# Questions at an Antibody Interface: Hcp1-Family Type VI Secretion Effector

Target, a type VI secretion system effector of the Hcp1 family from Enterobacterales (possibly one domain of it): MATESLFMQIDGIKGTVSNKGYEGWIAVENMNFGVYCSAKIDNASGQVNSDGVNFDAISFSKVMDTTSTQLSNMVAQGSNVKQIVIVKALFQGEKLVEALKLTYKNCVLNSYNFNAYSEGDVPSENLSFVFGQMTFETNMVEPDGKTSKQGPVGWNLVENTKL

Starting binder, an antibody Fv with heavy and light chains, each numbered sequentially from its first residue: VH: EVQLVESGGGLVQPGGSLRLSCATSGFTFSDEDMSWVRQPPGKALEWLGFIRGEFDGYTTEYSASVKGRFSISRDNSQSILYLQMNTLRAEDSATYYCARFQDTPTENEYWGQGTSVTVSS VL: DIVMTQSPSSLAVSAGEKVTMSCKSSQSLLNELGNIIYLAWYQQKPGQSPKLLIYWADLRESGVPDRFTGSGSGTDFTLTINGVQAEDLAVYYCKQEYKLHTFGGGTKLELK

Structures and outcomes alike are computed from models, not measured, so read every effect on binding as a prediction.

## 1. Heavy G53D

Problem: Heavy G53 sits in CDR-H2 and has no steady contact with the target, though target lysine K82 is nearby. What happens when the mutation G53D puts an acid there?

Solution: The calculation ranks it level with the incumbent, which stays. D53 does form a salt bridge with target K82, but heavy F55 loses its contact with N106 and light I36 loses I13. The new charge pair is probably offset by such small losses.

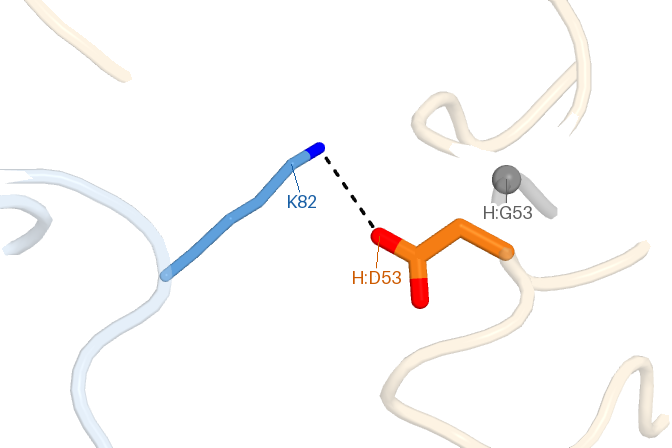
Heavy G53D beside target K82, with the old side chain gray, the new one orange and the target's residues blue. Throughout, dashed lines are the polar contacts of just the one model drawn; only those that persist from model to model count as bonds in the text.

## 2. Heavy F55Q

Problem: Heavy F55, also in CDR-H2, lays its aromatic ring against target N80, V81, K82 and N106. Can the polar, flexible side chain of F55Q take over?

Solution: This mutation ranks far worse, and the incumbent stays. The model finds no reliable placement for Q55, so none of the four contacts can be counted on. Glutamine probably offers too little hydrophobic surface to replace the ring.

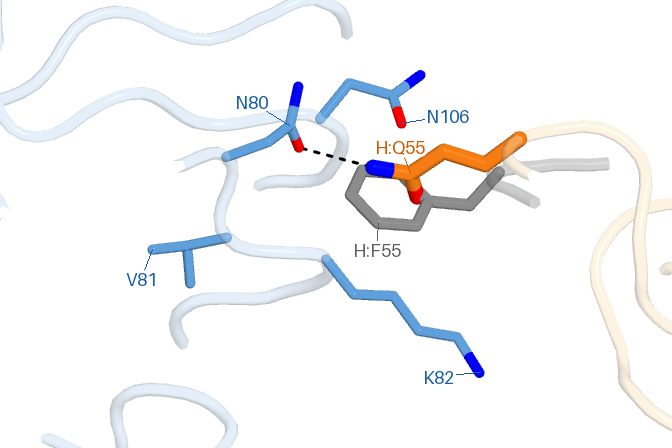
Heavy F55Q near target N80, V81, K82 and N106.

## 3. Heavy F55L

Problem: The same phenylalanine, with the same four target neighbors, can be exchanged for something still greasy but not aromatic. Is F55L enough?

Solution: The calculation strongly disfavors it, and the incumbent holds. L55 has no dependable position either. Since leucine is hydrophobic, greasiness alone does not seem to suffice here; the flat ring itself may matter in this pose.

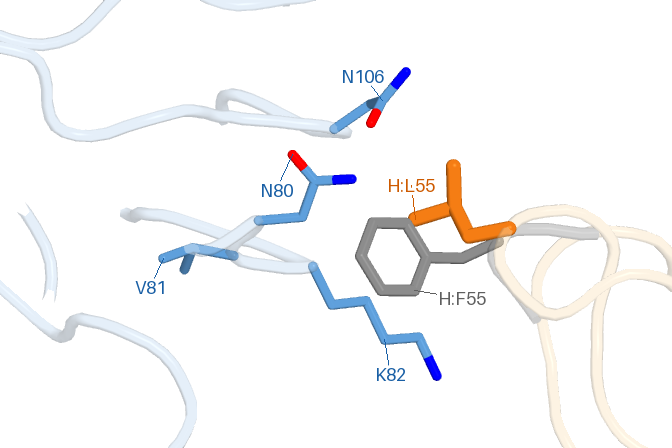
Heavy F55L, laid onto the earlier design's pose, near target N80, V81, K82 and N106.

## 4. Light L59T

Problem: Light L59 in CDR-L2 rests on target K14 and E23. How does the interface respond to L59T, which is smaller and more polar?

Solution: It scores far below the incumbent, which is kept. T59 is not placed with confidence, so the contacts with K14 and E23 are no longer assured. Threonine likely has too little hydrophobic surface to cover the carbon chains of those two residues.

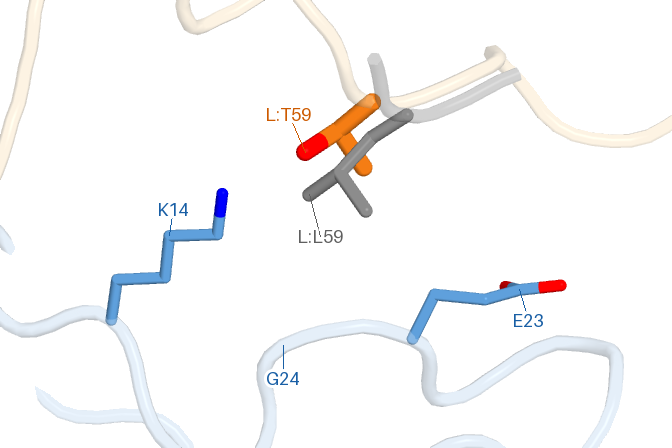
Light L59T near target K14, E23 and G24.

## 5. Heavy F55Y + light L33I

Problem: Two mutations arrive together. Heavy F55Y keeps the aromatic ring that lies on N80, V81, K82 and N106 but adds a hydroxyl. Light L33I, in CDR-L1, reshapes a side chain that only grazes target Q70 and N73. Does the pair hold up?

Solution: The pair underperforms the incumbent in silico by a wide margin, so nothing changes. Neither new side chain settles into a trustworthy position. Because the mutations came together, the blame cannot be assigned to either one.

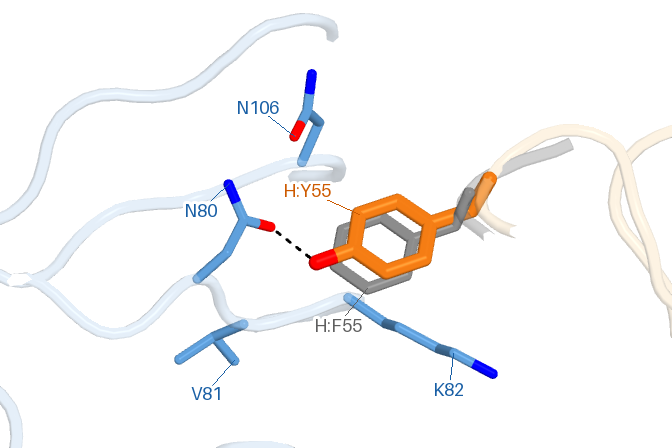
Heavy F55Y, from the pair with light L33I, near target N80, V81, K82 and N106.

## 6. Heavy P105A + light D58E

Problem: Heavy P105 in CDR-H3 leans on target Q9 and W25, while light D58 in CDR-L2 forms a salt bridge with K14. What do P105A, which trims the first, and D58E, which lengthens the second, do together?

Solution: The double mutant ranks far lower, and the incumbent remains. Both replacements lack a confident placement. Alanine offers less surface to Q9 and W25, and glutamate carries its charge on a longer arm, but this round cannot say which change costs more.

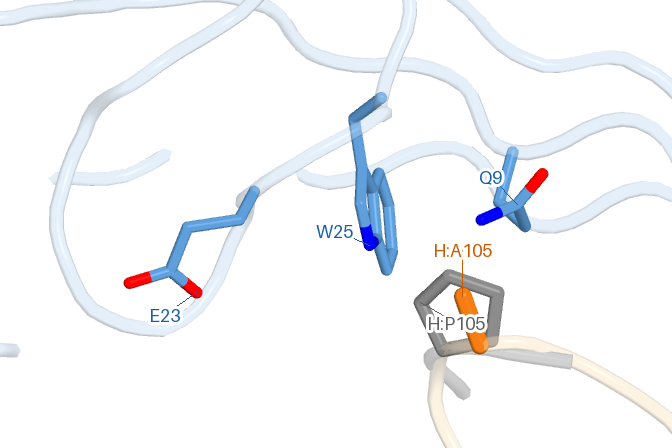
Heavy P105A, from the pair with light D58E, near target Q9, E23 and W25.

## 7. Light W56I

Problem: Light W56 in CDR-L2 spreads its large aromatic surface over target K14. Would the smaller, aliphatic W56I serve as well?

Solution: It is heavily disfavored by the calculation, and the incumbent stays. I56 cannot be placed reliably. A broad aromatic face can attract a lysine's positive charge as well as cover its carbon chain, and isoleucine probably cannot do both.

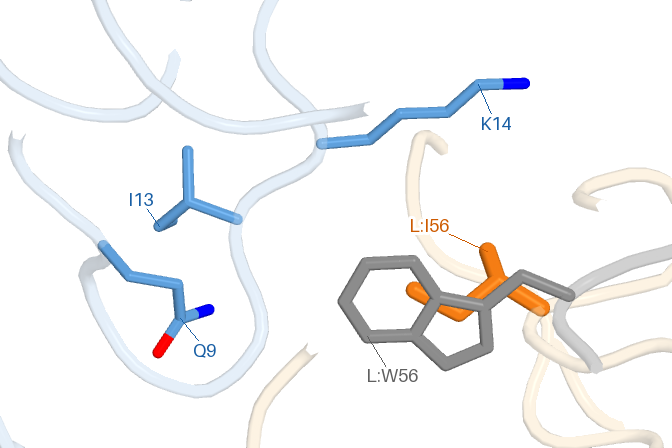
Light W56I near target Q9, I13 and K14.

## 8. Light L33E

Problem: Light L33 in CDR-L1 makes only passing contact with target Q70 and N73, two polar residues. What does the charged side chain of L33E do in that setting?

Solution: It outperforms the incumbent in silico and replaces it. E33 now rests against Q70, although light I36 gives up its contact with K14. A polar side chain probably suits these amide-bearing neighbors better than leucine does.

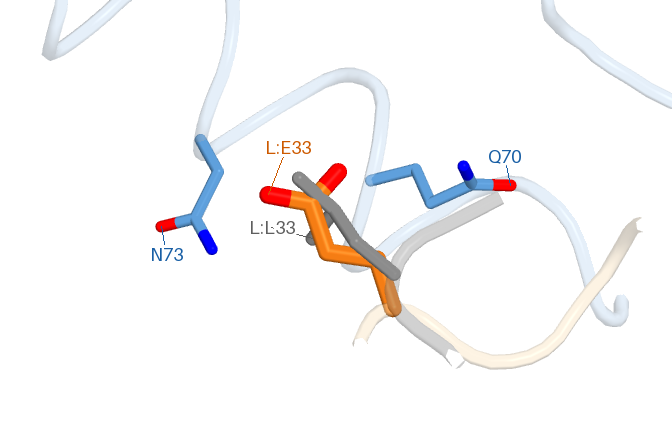
Light L33E near target Q70 and N73.

## 9. Heavy S30T + heavy T104W

Problem: Heavy S30 in CDR-H1 has no steady target contact, whereas heavy T104 in CDR-H3 sits against D11. The incumbent now receives S30T, a small enlargement, and T104W, a very large one. Is more surface better?

Solution: The pair ranks far worse, and the incumbent is retained. T30 still touches nothing steadily, while W104 reaches both Q9 and D11. The extra contact evidently does not pay; tryptophan's bulk may be a poor fit, though the pairing leaves that unproven.

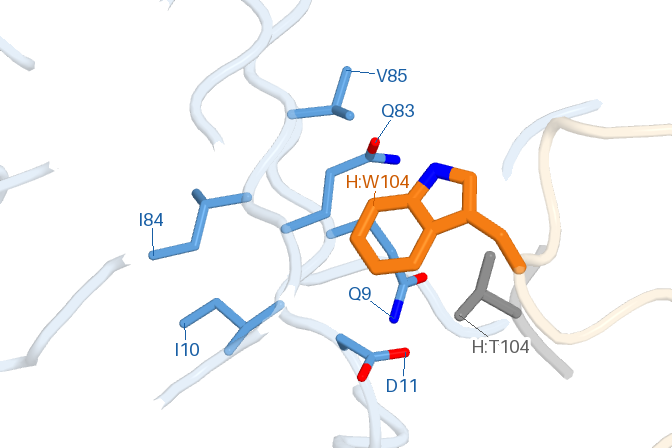
Heavy T104W, from the pair with heavy S30T, near target Q9, I10, D11, Q83, I84 and V85.

## 10. Heavy P105N + light E33Y

Problem: In the incumbent, heavy P105 rests on target Q9 and light E33 on Q70. P105N introduces a side chain that can hydrogen-bond, and E33Y swaps a charge for an aromatic ring with a hydroxyl. How do they fare together?

Solution: The combination scores above the incumbent and takes its place. The whole pose shifts. The N105 side chain hydrogen-bonds to the backbone of I10, G12 and I13, and its own backbone bonds to Q9. Y33 covers T69, Q70 and N73 and hydrogen-bonds to N73. Heavy T104 and T106 gain hydrogen bonds to D11, while heavy D31 loses its salt bridge with K105. The added polar contacts plausibly help, but the credit is shared.

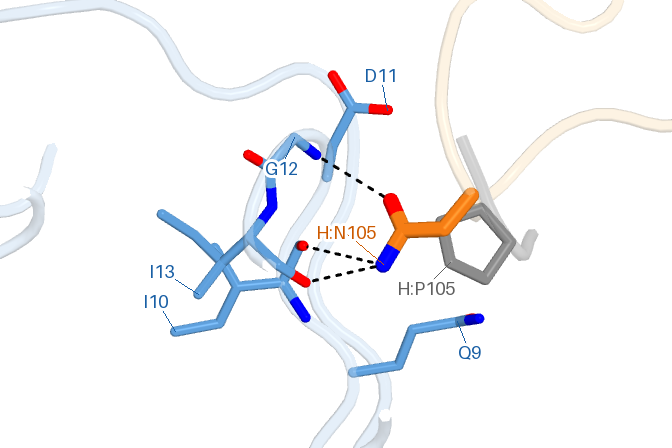
Heavy P105N, from the pair with light E33Y, with the old binder laid onto the new pose near target Q9, I10, D11, G12 and I13.

## 11. Heavy N105F + light D58E

Problem: Heavy N105 now holds the backbone of target I10, G12 and I13, and light D58 keeps its salt bridge with K14. What if N105F trades hydrogen bonding for a ring while D58E lengthens the acid?

Solution: The double mutant ranks below the incumbent, which stays. F105 touches Q9, I10, D11, Q83 and I84, and E58 still pairs with K14. Yet the hydrogen bonds of N105 are gone, as is that of heavy T106 to D11. More packing may not repay those polar losses, but D58E could share the cost.

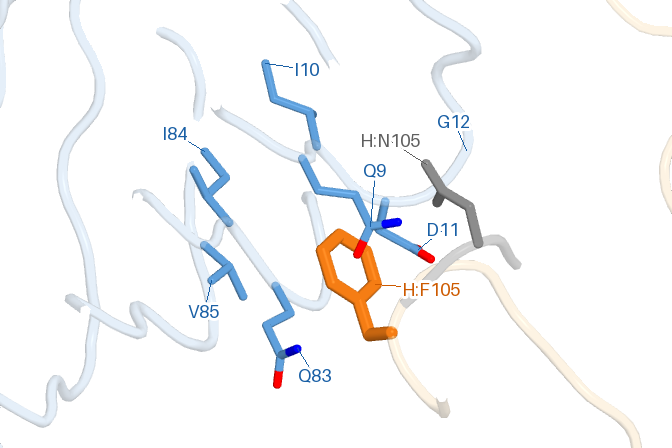
Heavy N105F, from the pair with light D58E, with the old binder laid onto the new pose near target Q9, I10, D11, G12, Q83, I84 and V85.

## 12. Light Y33Q

Problem: Light Y33 lies on target T69, Q70 and N73 and hydrogen-bonds to N73. Can Y33Q, polar but without a ring, do the same work?

Solution: It falls far below the incumbent, which is kept. Q33 touches only Q70, and neighboring light N35 loses its hydrogen bonds to Q70 and to the backbone of T66. Heavy T106 and E107 gain bonds to Q83, apparently too little to compensate. The missing aromatic surface is the likely problem.

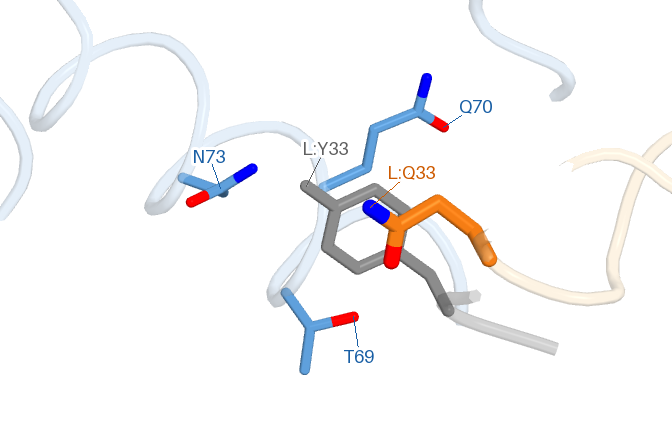
Light Y33Q near target T69, Q70 and N73.

## 13. Heavy T104Q + light E32I

Problem: Heavy T104 packs against target D11 and hydrogen-bonds to it, while light E32 in CDR-L1 only brushes N73. What follows from T104Q, which is longer, and E32I, which removes a charge?

Solution: The calculation places the pair far lower, and the incumbent stands. Neither replacement has a dependable position, so the D11 contacts are no longer secure. Glutamine's extra length may suit this spot badly, but the effect of E32I cannot be separated out.

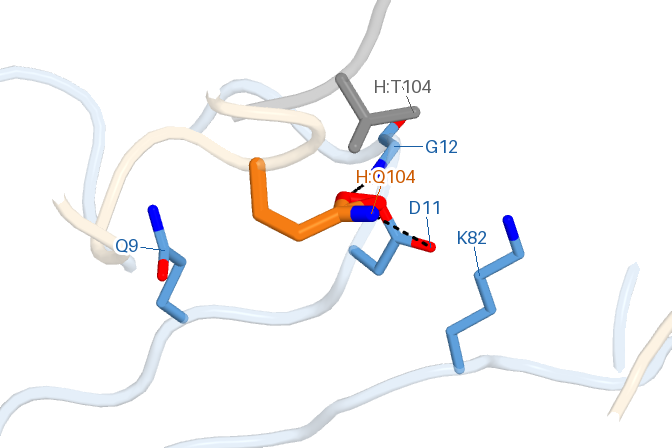
Heavy T104Q, from the pair with light E32I, near target Q9, D11, G12 and K82.

## 14. Light Y33F

Problem: Y33F keeps the ring over target T69, Q70 and N73 but removes the hydroxyl, and with it the hydrogen bond to N73. How much does that bond matter?

Solution: By this calculation, very little: the mutant ranks about equal, and the incumbent stays. F33 keeps all three packing contacts. The ring, more than the hydroxyl, therefore seems to do the work here.

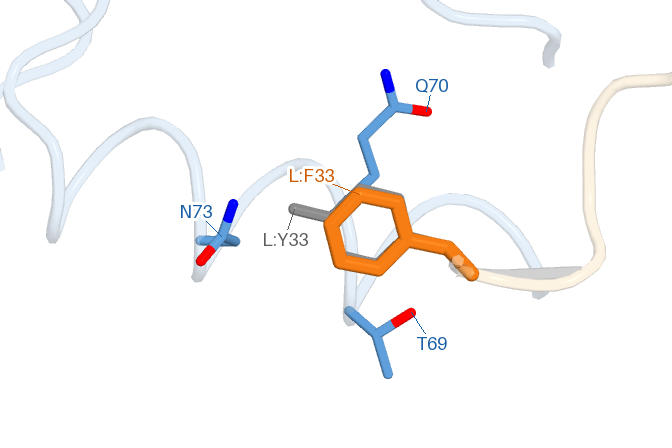
Light Y33F near target T69, Q70 and N73.

## 15. Heavy E107R

Problem: Heavy E107 in CDR-H3 forms a salt bridge with target K82. E107R reverses the charge, so what becomes of that end of the loop?

Solution: The two versions are nearly tied, and the incumbent is not displaced. R107 gives up K82, and its side chain instead hydrogen-bonds to the backbone of E23. The new bond probably makes up for the lost salt bridge.

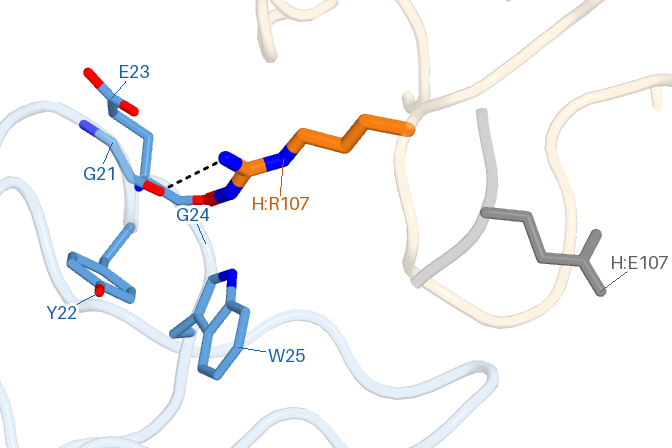
Heavy E107R, with the old binder laid onto the new pose near target G21, Y22, E23, G24 and W25.

## 16. Heavy F55Y

Problem: Since the pose shifted, heavy F55 touches only target N80. F55Y now comes alone, on this different background. Does the added hydroxyl matter?

Solution: The mutation ranks higher and becomes part of the new incumbent. Y55 has no steady target contact, and the only gain is heavy T104 touching G12. These contacts do not explain the improvement.

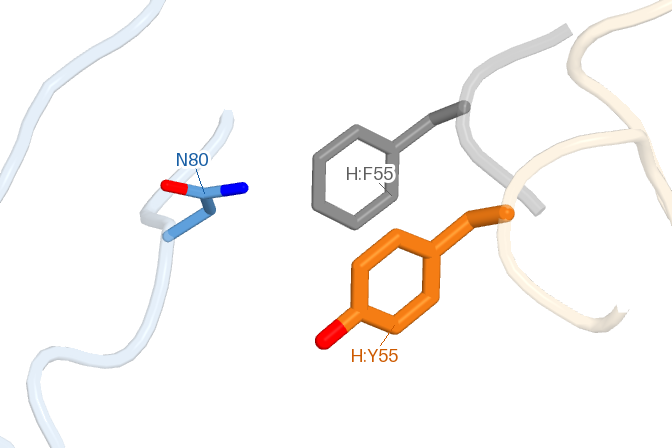
Heavy F55Y near target N80 in the shifted pose.

## 17. Light D58E

Problem: Light D58 forms a salt bridge with target K14. D58E, seen earlier only in company, now stands alone. Is one acid as good as the other?

Solution: No; it ranks worse, and the incumbent remains. E58 keeps the salt bridge and even packs on K14, but the backbone hydrogen bond from light W56 to K14 disappears. The longer side chain may disturb its neighbor.

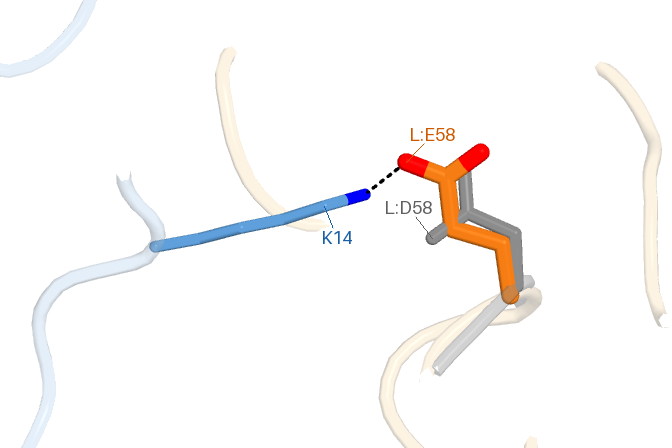
Light D58E near target K14.

## The best design and what this target wants

The overall best is the incumbent from round 16, which carries heavy F55Y + heavy P105N + light L33Y relative to the start. It ranks far better than the starting design, with a predicted interface of moderate confidence.

Final binder: VH: EVQLVESGGGLVQPGGSLRLSCATSGFTFSDEDMSWVRQPPGKALEWLGFIRGEYDGYTTEYSASVKGRFSISRDNSQSILYLQMNTLRAEDSATYYCARFQDTNTENEYWGQGTSVTVSS VL: DIVMTQSPSSLAVSAGEKVTMSCKSSQSLLNEYGNIIYLAWYQQKPGQSPKLLIYWADLRESGVPDRFTGSGSGTDFTLTINGVQAEDLAVYYCKQEYKLHTFGGGTKLELK

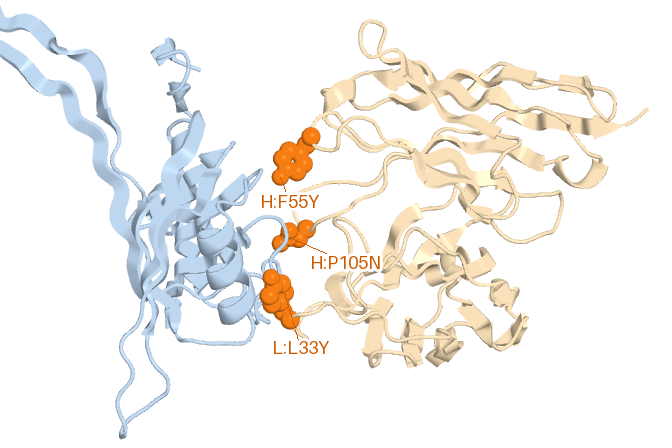
The whole final complex, target pale blue and binder pale orange, with the side chains that differ from the start as orange spheres.

The predictions favor a light chain that encloses target K14. W56 supplies aromatic surface, L59 hydrophobic cover and D58 a negative charge; isoleucine, threonine and glutamate respectively all rank lower there. At light position 33, an aromatic ring suits T69, Q70 and N73. Tyrosine and phenylalanine are nearly equal, while glutamine is much poorer.

In the heavy chain, N105 appears valuable for gripping the backbone of I10, G12 and I13, though it arrived with Y33 and its replacement by phenylalanine was tested only alongside D58E. Compact T104 seems suited to D11; both larger substitutes fared badly, but each had a partner mutation. Position 107 accepts either charge, since each finds its own partner.

Position 55 depends on context: glutamine and leucine fail in the original pose, and tyrosine helps only after the pose has shifted, for reasons the contacts leave open. The broader caution is that added bulk, or even an added salt bridge as with G53D, need not improve the predicted rank when other contacts are lost.